# Fitting a minibinder to the helices of FlgN

The target was the flagellar protein FlgN from Legionella: MAKNNTWYGLNLLPIYVEIVESQLEAAHAQLEKLQAAESQIEGIDPRTLMRLNKLYSSQKMDNWVFFDQCKQWRNSNPNTEQLRLIAYVEKNAAQLDLISRQILVLIESLQQKRRQEMADTGFDWLLKTFSGKSR

The starting design was a 73-residue minibinder: SEDEEEEDRELKRIYDRFASKILEYIEAQKEKDGGDDSDAFTPSEIKVIMHRIKRKKEQLELIIELSKQLKKR

Predicted structure:
């Protein structure tokens, strides 16, 4: 009986093509929305940023699996079309890795801006509360 | 805006198409059970595929949620 197999055969290659394409498309869309959020950080729910951080951190951990899976597929005697699809998955996974890192850096920057805004707002409130006195 | 709501519906349609395409492929492989490889997808393989589909759903949910927060401006 086969043990837990973390590396899959060439029969899953077409599915991985669809998966990596879809994940890359979603990552592009997410980066665009996060870039738009830079000018509107006051309206962004910090819980949403936390959920995004968890999701893309988990995705970054899984992303290297594409490269190791492709290495195993190359060792499985693929035909010419399968080699083309393996290269396509590798290319898209490399782009996904880069975009995932960009997203995580941007999330951290937005979280820092959110914390600074909260600190500044609290300081402004204290100044208005106490600076109205002649003391 | 109305454009942002249409974008959200388009993203949902893309997810539904993606999920349906993957599930259709899984079902087609089960029907090839008597082919050159008598194995359909294993439970472990299906679990990995379903995990990836679920992650895609979470990705789209967060894109939509962030878009809604931006639209309140």
């Amino acid at each position: 009986m086969a043990k837990n197999n973390t590396w899959y055969g060439l029969n899953l290659l077409p599915i991985y093509v669809e998966i990596v394409e879809s994940q890359l498309e979603a990552a592009h869309a997410q980066l665009e929305k996060l870039q738009a959020a830079e000018s509107q950080i006051e309206g962004i729910d910090p819980r949403t940023l936390m959920r995004l951080n968890k999701l893309y951190s988990s995705q970054k951990m899984d992303n290297w699996v594409f490269f190791d899976q492709c290495k195993q597929w190359r060792n499985s005697n693929p035909n010419t079309e399968q080699l083309r699809l393996i290269a396509y998955v590798e290319k898209n996974a490399a782009q996904l890795d880069l975009i995932s890192r960009q997203i995580l850096v941007l999330i951290e920057s937005l979280q820092q801006k959110r914390r600074q805004e909260m600190a500044d707002t609290g300081f402004d409130w204290l100044l208005k509360t106490f600076s109205g006195k002649s003391r | 805006s109305e454009d942002e709501e249409e974008e959200d519906r388009e993203l949902k349609r893309i997810y539904d198409r993606f999920a349906s395409k993957i599930l259709e492929y899984i079902e087609a492989q089960k029907e090839k059970d008597g082919g050159d490889d008598s194995d359909a997808f294993t439970p472990s393989e299906i679990k990995v595929i379903m995990h990836r589909i679920k992650r895609k759903k979470e990705q789209l949910e967060l894109i939509i949620e962030l878009s809604k927060q931006l639209k309140k401006r």

Two binder helices and their connecting loop lay along a mostly helical site. It ran from a hydrophobic patch at target Tyr8, Leu12 and Ile15, past polar Ser22 and Asp62, to Ala36, Ala37 and Ile44. Every structure and binding change here was computed by a prediction model, not measured. Each round made substitutions in the running best binder.

## The middle of the site and its flanks

Round 1 changed Lys56, which hydrogen-bonded to target Ser22, to Leu. Predicted affinity was higher, and this became the running best. Leucine kept only nonpolar contact with Ser22, while binder Arg52 gained hydrogen bonds and Arg17 a salt bridge. Removing a charge that is costly to bury may have helped.

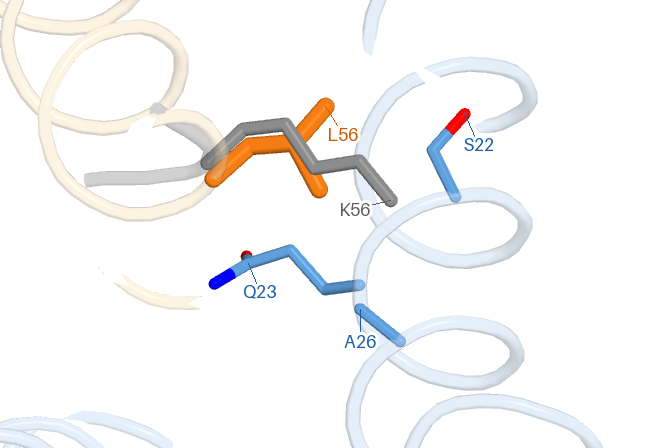
Lys56 to Leu, with the old side chain gray, the new one orange, and target Ser22, Gln23 and Ala26 blue. Here and below, any dashes link polar atoms that lie close in one sampled model; the discussion ignores those that don't recur across predictions.

Round 2 changed Tyr25 to His, Ser44 to Glu, Val48 to Phe and Arg55 to Lys. On the target, Tyr25 had touched Asn11, Pro14 and Ile15, Ser44 and Val48 had met Tyr8, and Arg55 had reached Leu55, Ser58, Gln59 and Asp62. The variant ranked higher and was carried forward. His25 added target Glu18, Glu44 hydrogen-bonded to Thr6, and Lys55 kept the salt bridge to Asp62. Phe48 spanned target Tyr8, Tyr16 and Ile19, plausibly filling the patch better, though its contribution was not isolated.

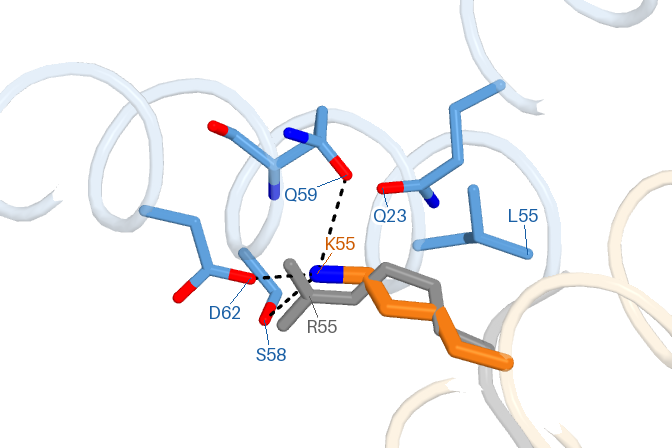
Arg55 to Lys beside target Ser58, Gln59 and Asp62.

Round 3 changed Arg52 and Ser67 to Ala. The arginine had made polar contacts with target Gln23, Gln59 and Asp62, and the serine with Lys33. Predicted affinity held about level, so the running best stood. The alanines merely rested against target Ile19 and Lys33, suggesting that those polar bonds added little overall.

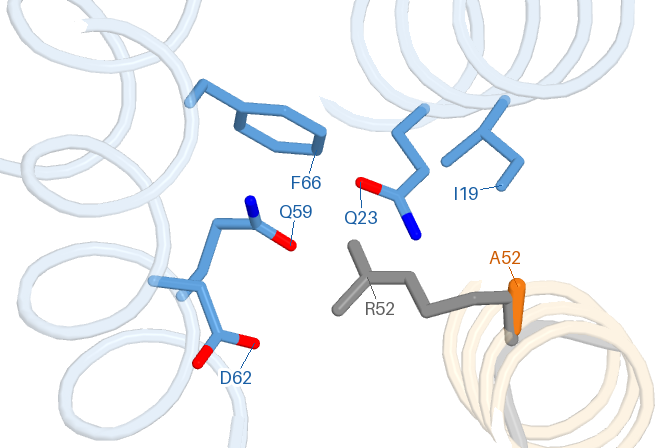
Arg52 to Ala among target Ile19, Gln23, Gln59 and Asp62.

## Around target Gln30 and Ile44

Round 4 changed Glu7 to Asp, Ile22 to Tyr, and both Ile63 and Glu65 to His. Their respective target partners had been Lys33; Ile15 and Glu18; Ala26, Ala29 and Gln30; and Thr48. This poorer predicted binder was dropped. Tyr22 added a hydrogen bond to target Glu18 and His65 stayed on Thr48, but Asp7 lost the salt bridge to Lys33 and His63 left Ala26. Either loss could have mattered.

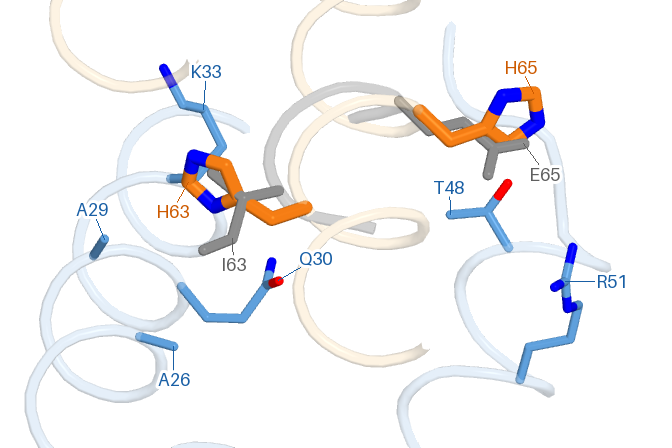
Ile63 to His and Glu65 to His near target Ala26, Gln30, Lys33 and Thr48.

In round 5, Glu45, against target Tyr8 and Leu12, became Leu, and Leu70, against target Ala36, Ala37, Gln40 and Ile44, became Glu. The pair underperformed in silico and was discarded. Leu45 lost target Tyr8, and Glu70 lost Gln40 and Ile44 while hydrogen-bonding to the Ala37 backbone. A carboxylate probably suited that largely nonpolar surface poorly.

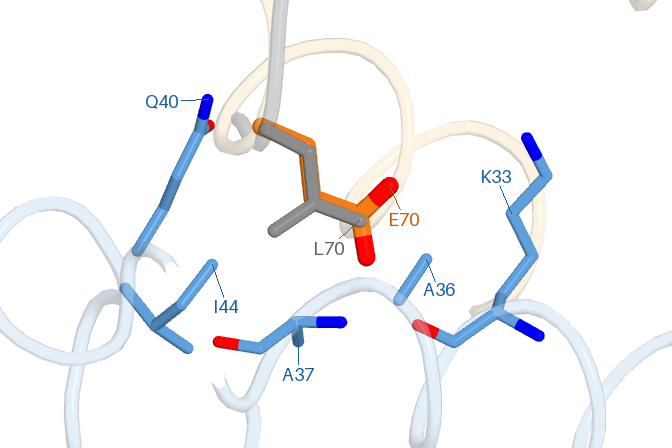
Leu70 to Glu beside target Ala36, Ala37, Gln40 and Ile44.

Round 6 changed Leu56 to Ile, Glu65 to Val and Leu70 to Phe. The originals had touched target Ser22 and Gln23, Thr48, and the Ala36 patch, respectively. The variant ranked about the same and was not kept. Ile56 preserved its contacts, Val65 only grazed target Thr48, and Phe70 covered the patch except Ile44. These hydrophobic replacements seemed tolerable together.

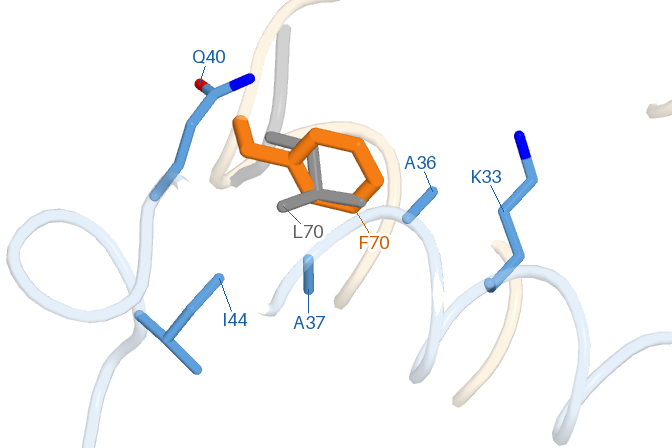
Leu70 to Phe near target Ala36, Ala37, Gln40 and Ile44.

Round 7 changed Ile63 to Phe, Glu65 to Arg, Gln69 to Leu and Arg73 to Gln. The first two had lain by target Ala26 and Thr48, Gln69 had hydrogen-bonded to Thr48 and the Asp45 backbone, and Arg73 had touched Gln40. Predicted affinity was lower, and none was retained. Arg65 gained a salt bridge to target Asp45, but Phe63 left Ala26, Leu69 could not form glutamine's hydrogen bonds, and Gln73 had no stable partner. The losses apparently outweighed the new charge pair.

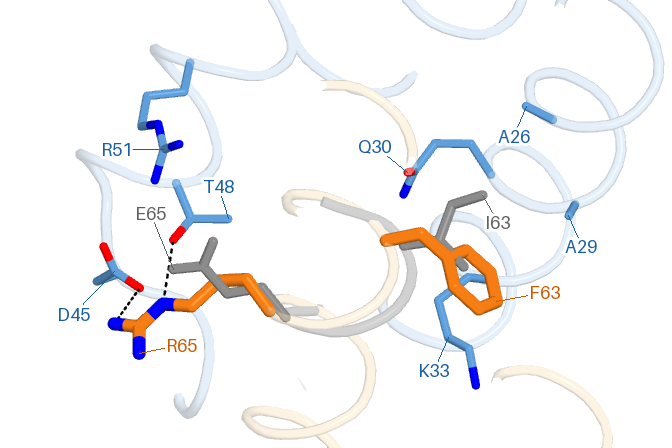
Ile63 to Phe and Glu65 to Arg near target Ala26, Gln30, Asp45 and Thr48.

## The two ends of the site

Round 8 changed Lys21, against target Glu18, to Asn, and Glu44, hydrogen-bonded to target Thr6, to Ile. With predicted affinity essentially unchanged, the running best stayed. Asn21 hydrogen-bonded to target Glu18, while Ile44 only brushed Tyr8. Either the effects cancelled or neither position mattered much.

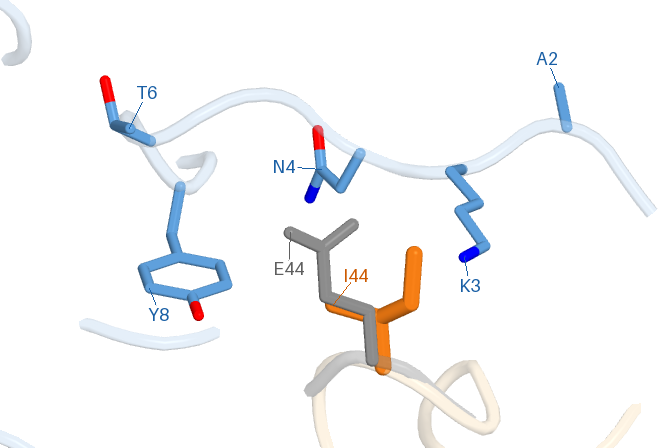
Glu44 to Ile near target Thr6 and Tyr8.

Round 9 changed Ile22 to Leu, Glu65 to Trp and Leu70 to Phe. The old side chains had met target Ile15 and Glu18, Thr48, and the Ala36 patch. The result was expected to be a weaker binder and was set aside. Leu22 lost target Glu18, Trp65 hydrogen-bonded to Thr48, and Phe70 kept leucine's contacts. Since Phe70 had been tolerated in round 6, the other two were likelier causes.

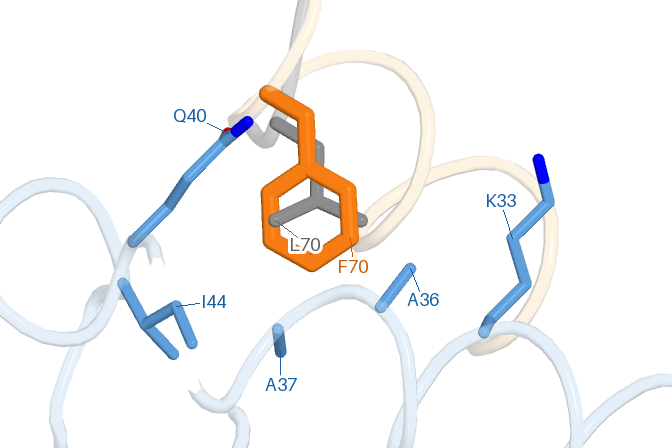
Leu70 to Phe beside target Lys33, Ala36, Ala37, Gln40 and Ile44.

Round 10 changed Lys21 to Glu, Glu44 to Asp and Phe48 to Gly. These had contacted target Glu18, Thr6, and the cluster of Tyr8, Tyr16 and Ile19, respectively. The variant ranked lower and went no further. Glu21 put negative charge beside target Glu18, while Asp44 and Gly48 hardly reached Tyr8. Repulsion and lost aromatic packing were both plausible costs, and glycine also tends to destabilize helices.

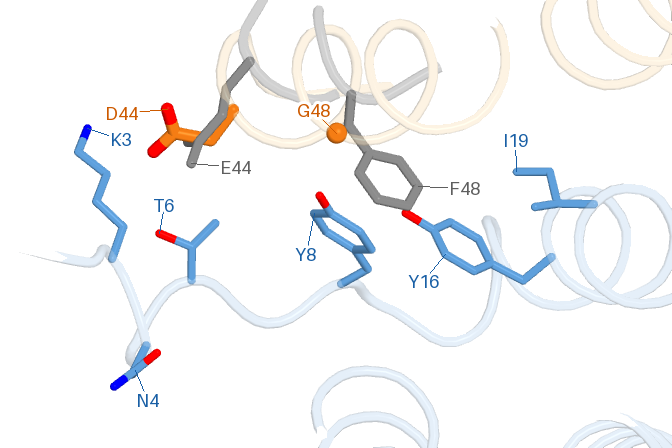
Phe48 to Gly and Glu44 to Asp near target Thr6, Tyr8, Tyr16 and Ile19.

Round 11 changed Glu45 to Tyr, Phe48 to Leu, Ile49 to Val and Leu56 to Ser. The first three had covered target Tyr8, Leu12, Ile15, Tyr16 and Ile19, and Leu56 had touched Ser22 and Gln23. Predicted affinity was far lower, and the set was rejected. Tyr45 sat on target Gly9 and Leu12, but the three smaller side chains made only glancing contact. Shrinking them together probably hollowed out the interface.

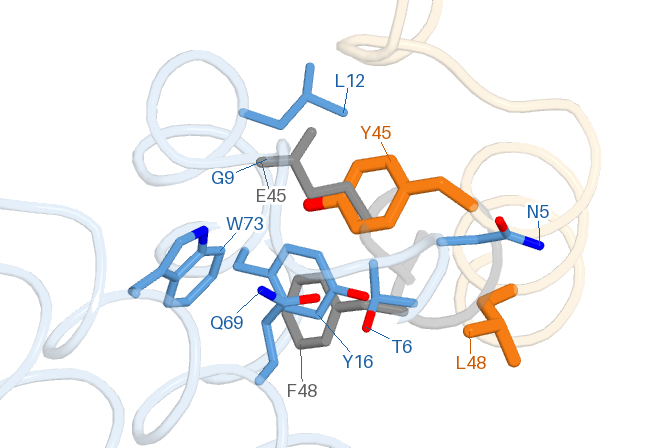
Glu45 to Tyr and Phe48 to Leu near target Gly9, Leu12 and Tyr16, with the old binder laid onto the new pose.

## Around target Asp62, Lys33 and Asn11

Round 12 changed Lys55 to Glu, Ile63 to Pro and Ser67 to Ala. The lysine had paired with target Asp62, the isoleucine had covered Ala26, Ala29 and Gln30, and the serine had hydrogen-bonded to Lys33. This design underperformed in silico and was abandoned. Glu55 faced target Asp62 with a like charge, and Pro63 lost Ala26 and may have strained its helix. Ala67, still against target Lys33 and tolerated in round 3, was less suspect.

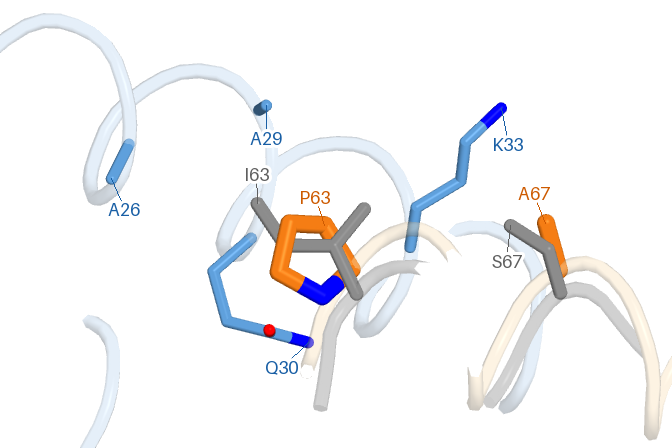
Ile63 to Pro and Ser67 to Ala beside target Ala26, Ala29, Gln30 and Lys33.

Round 13 changed Glu7, salt-bridged to target Lys33, to Thr, and the loop's Phe41, against target Asn11, Leu12 and Ile15, to Tyr. This better predicted binder became the running best. Thr7 hydrogen-bonded to target Lys33, and Tyr41 kept the ring's contacts while adding a hydrogen bond to the Asn11 backbone. Gaining a bond without sacrificing packing may have helped, though neither substitution was tested alone.

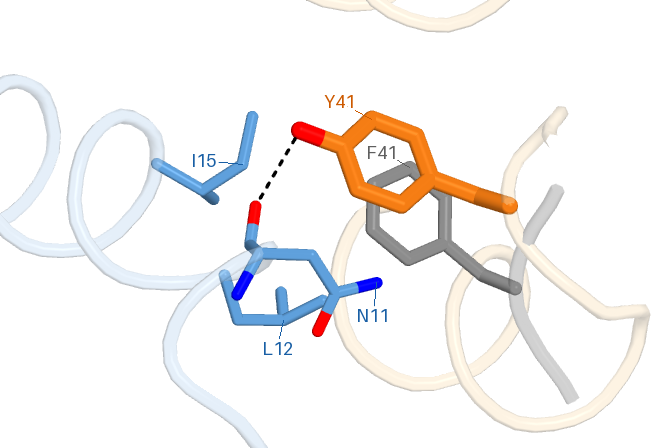
Phe41 to Tyr against target Asn11, Leu12 and Ile15.

## The rim and the center

Round 14 changed Gln29, which grazed target Asn11, to Met, and Arg73, by then without a stable partner, to Gln. The ranking hardly moved, and neither was adopted. The new side chains were just as detached, which probably explained the result.

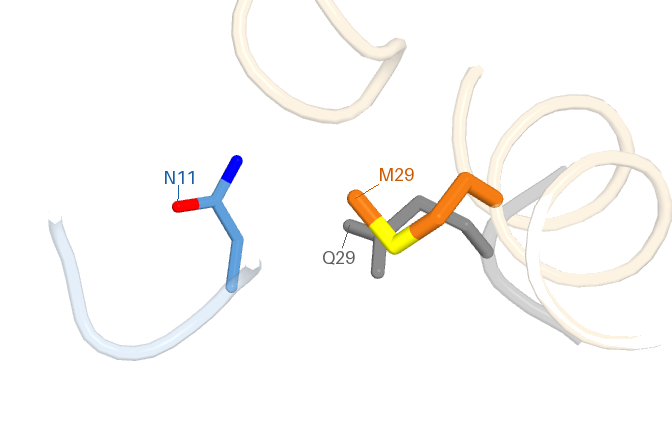
Gln29 to Met near target Asn11.

Round 15 changed Leu11 to Met, Gln59 to Leu and Arg73 to Gln. Leu11 had skimmed target Ala29, Gln59 had hydrogen-bonded to Gln23 and Tyr56, and Arg73 had been free. The variant outperformed in silico and became the running best. Leu59 nestled against target Gln23, Leu55 and Tyr56, while Met11 and Gln73 stayed peripheral. Nonpolar packing at 59 was the likeliest benefit, although it was not isolated.

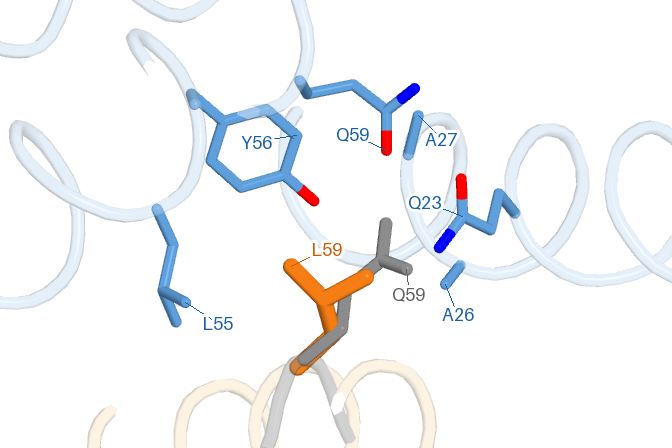
Gln59 to Leu among target Gln23, Ala26, Leu55 and Tyr56.

Round 16 changed Leu56, on target Ser22, to Gln, and Leu70, on target Lys33, Ala36, Ala37 and Gln40, to Ile. Predicted affinity was similar, so both leucines stayed. Gln56 restored hydrogen bonds to target Ser22, and Ile70 lost Gln40. Position 56 seemed to accept an uncharged side chain of about leucine's size, polar or not.

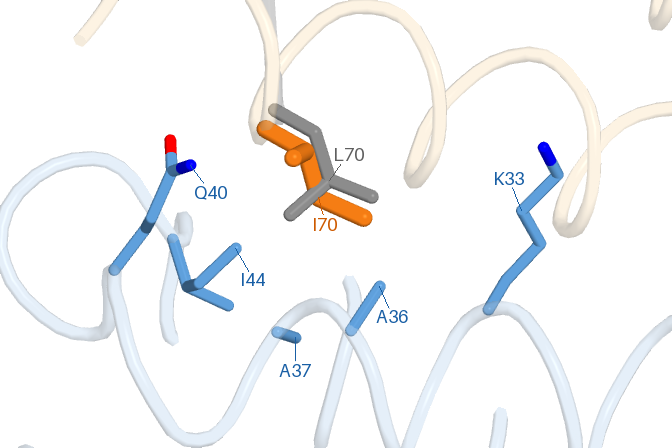
Leu70 to Ile near target Lys33, Ala36, Ala37 and Gln40.

## What FlgN wants from a binder

The overall best came from round 15 and ranked far higher than the start, with a confidently predicted interface: SEDEEETDREMKRIYDRFASKILEHIEAQKEKDGGDDSDAYTPEEIKFIMHRIKKLKELLELIIELSKQLKKQ

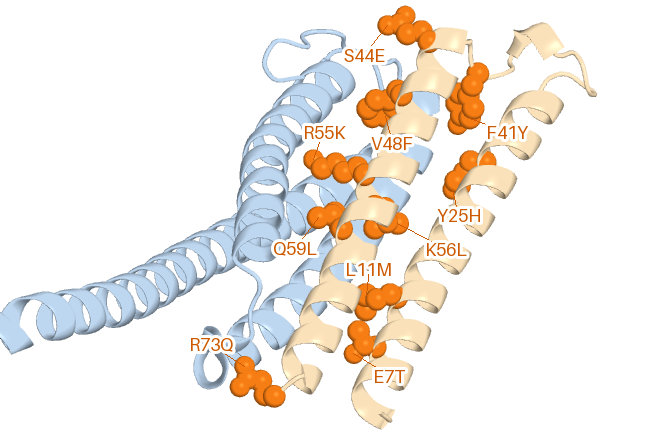
The whole final complex, with the target pale blue, the binder pale orange, and side chains that differ from the start as orange spheres.

Most substitutions came in groups, so preferences at single positions remain inferences. The predictions favored substantial hydrophobic side chains over the target patch from Tyr8 to Ile19, supplied by binder Phe48, Ile49, Ile22 and Tyr41, the last also bonding to the target backbone. In the center they favored a medium-sized uncharged residue at binder 56, leucine at 59, and a positive charge at 55 facing target Asp62.

Farther along, the favored designs kept binder Ile63 against target Ala26, a hydrogen-bonding Gln69, and a hydrophobic residue at 70. Binder Leu62 and Leu66 also packed there but were never varied. The predictions argued against shrinking the core side chains, putting rings or proline at binder 63, and placing acids beside target Glu18, Asp62 or the Ala36 patch.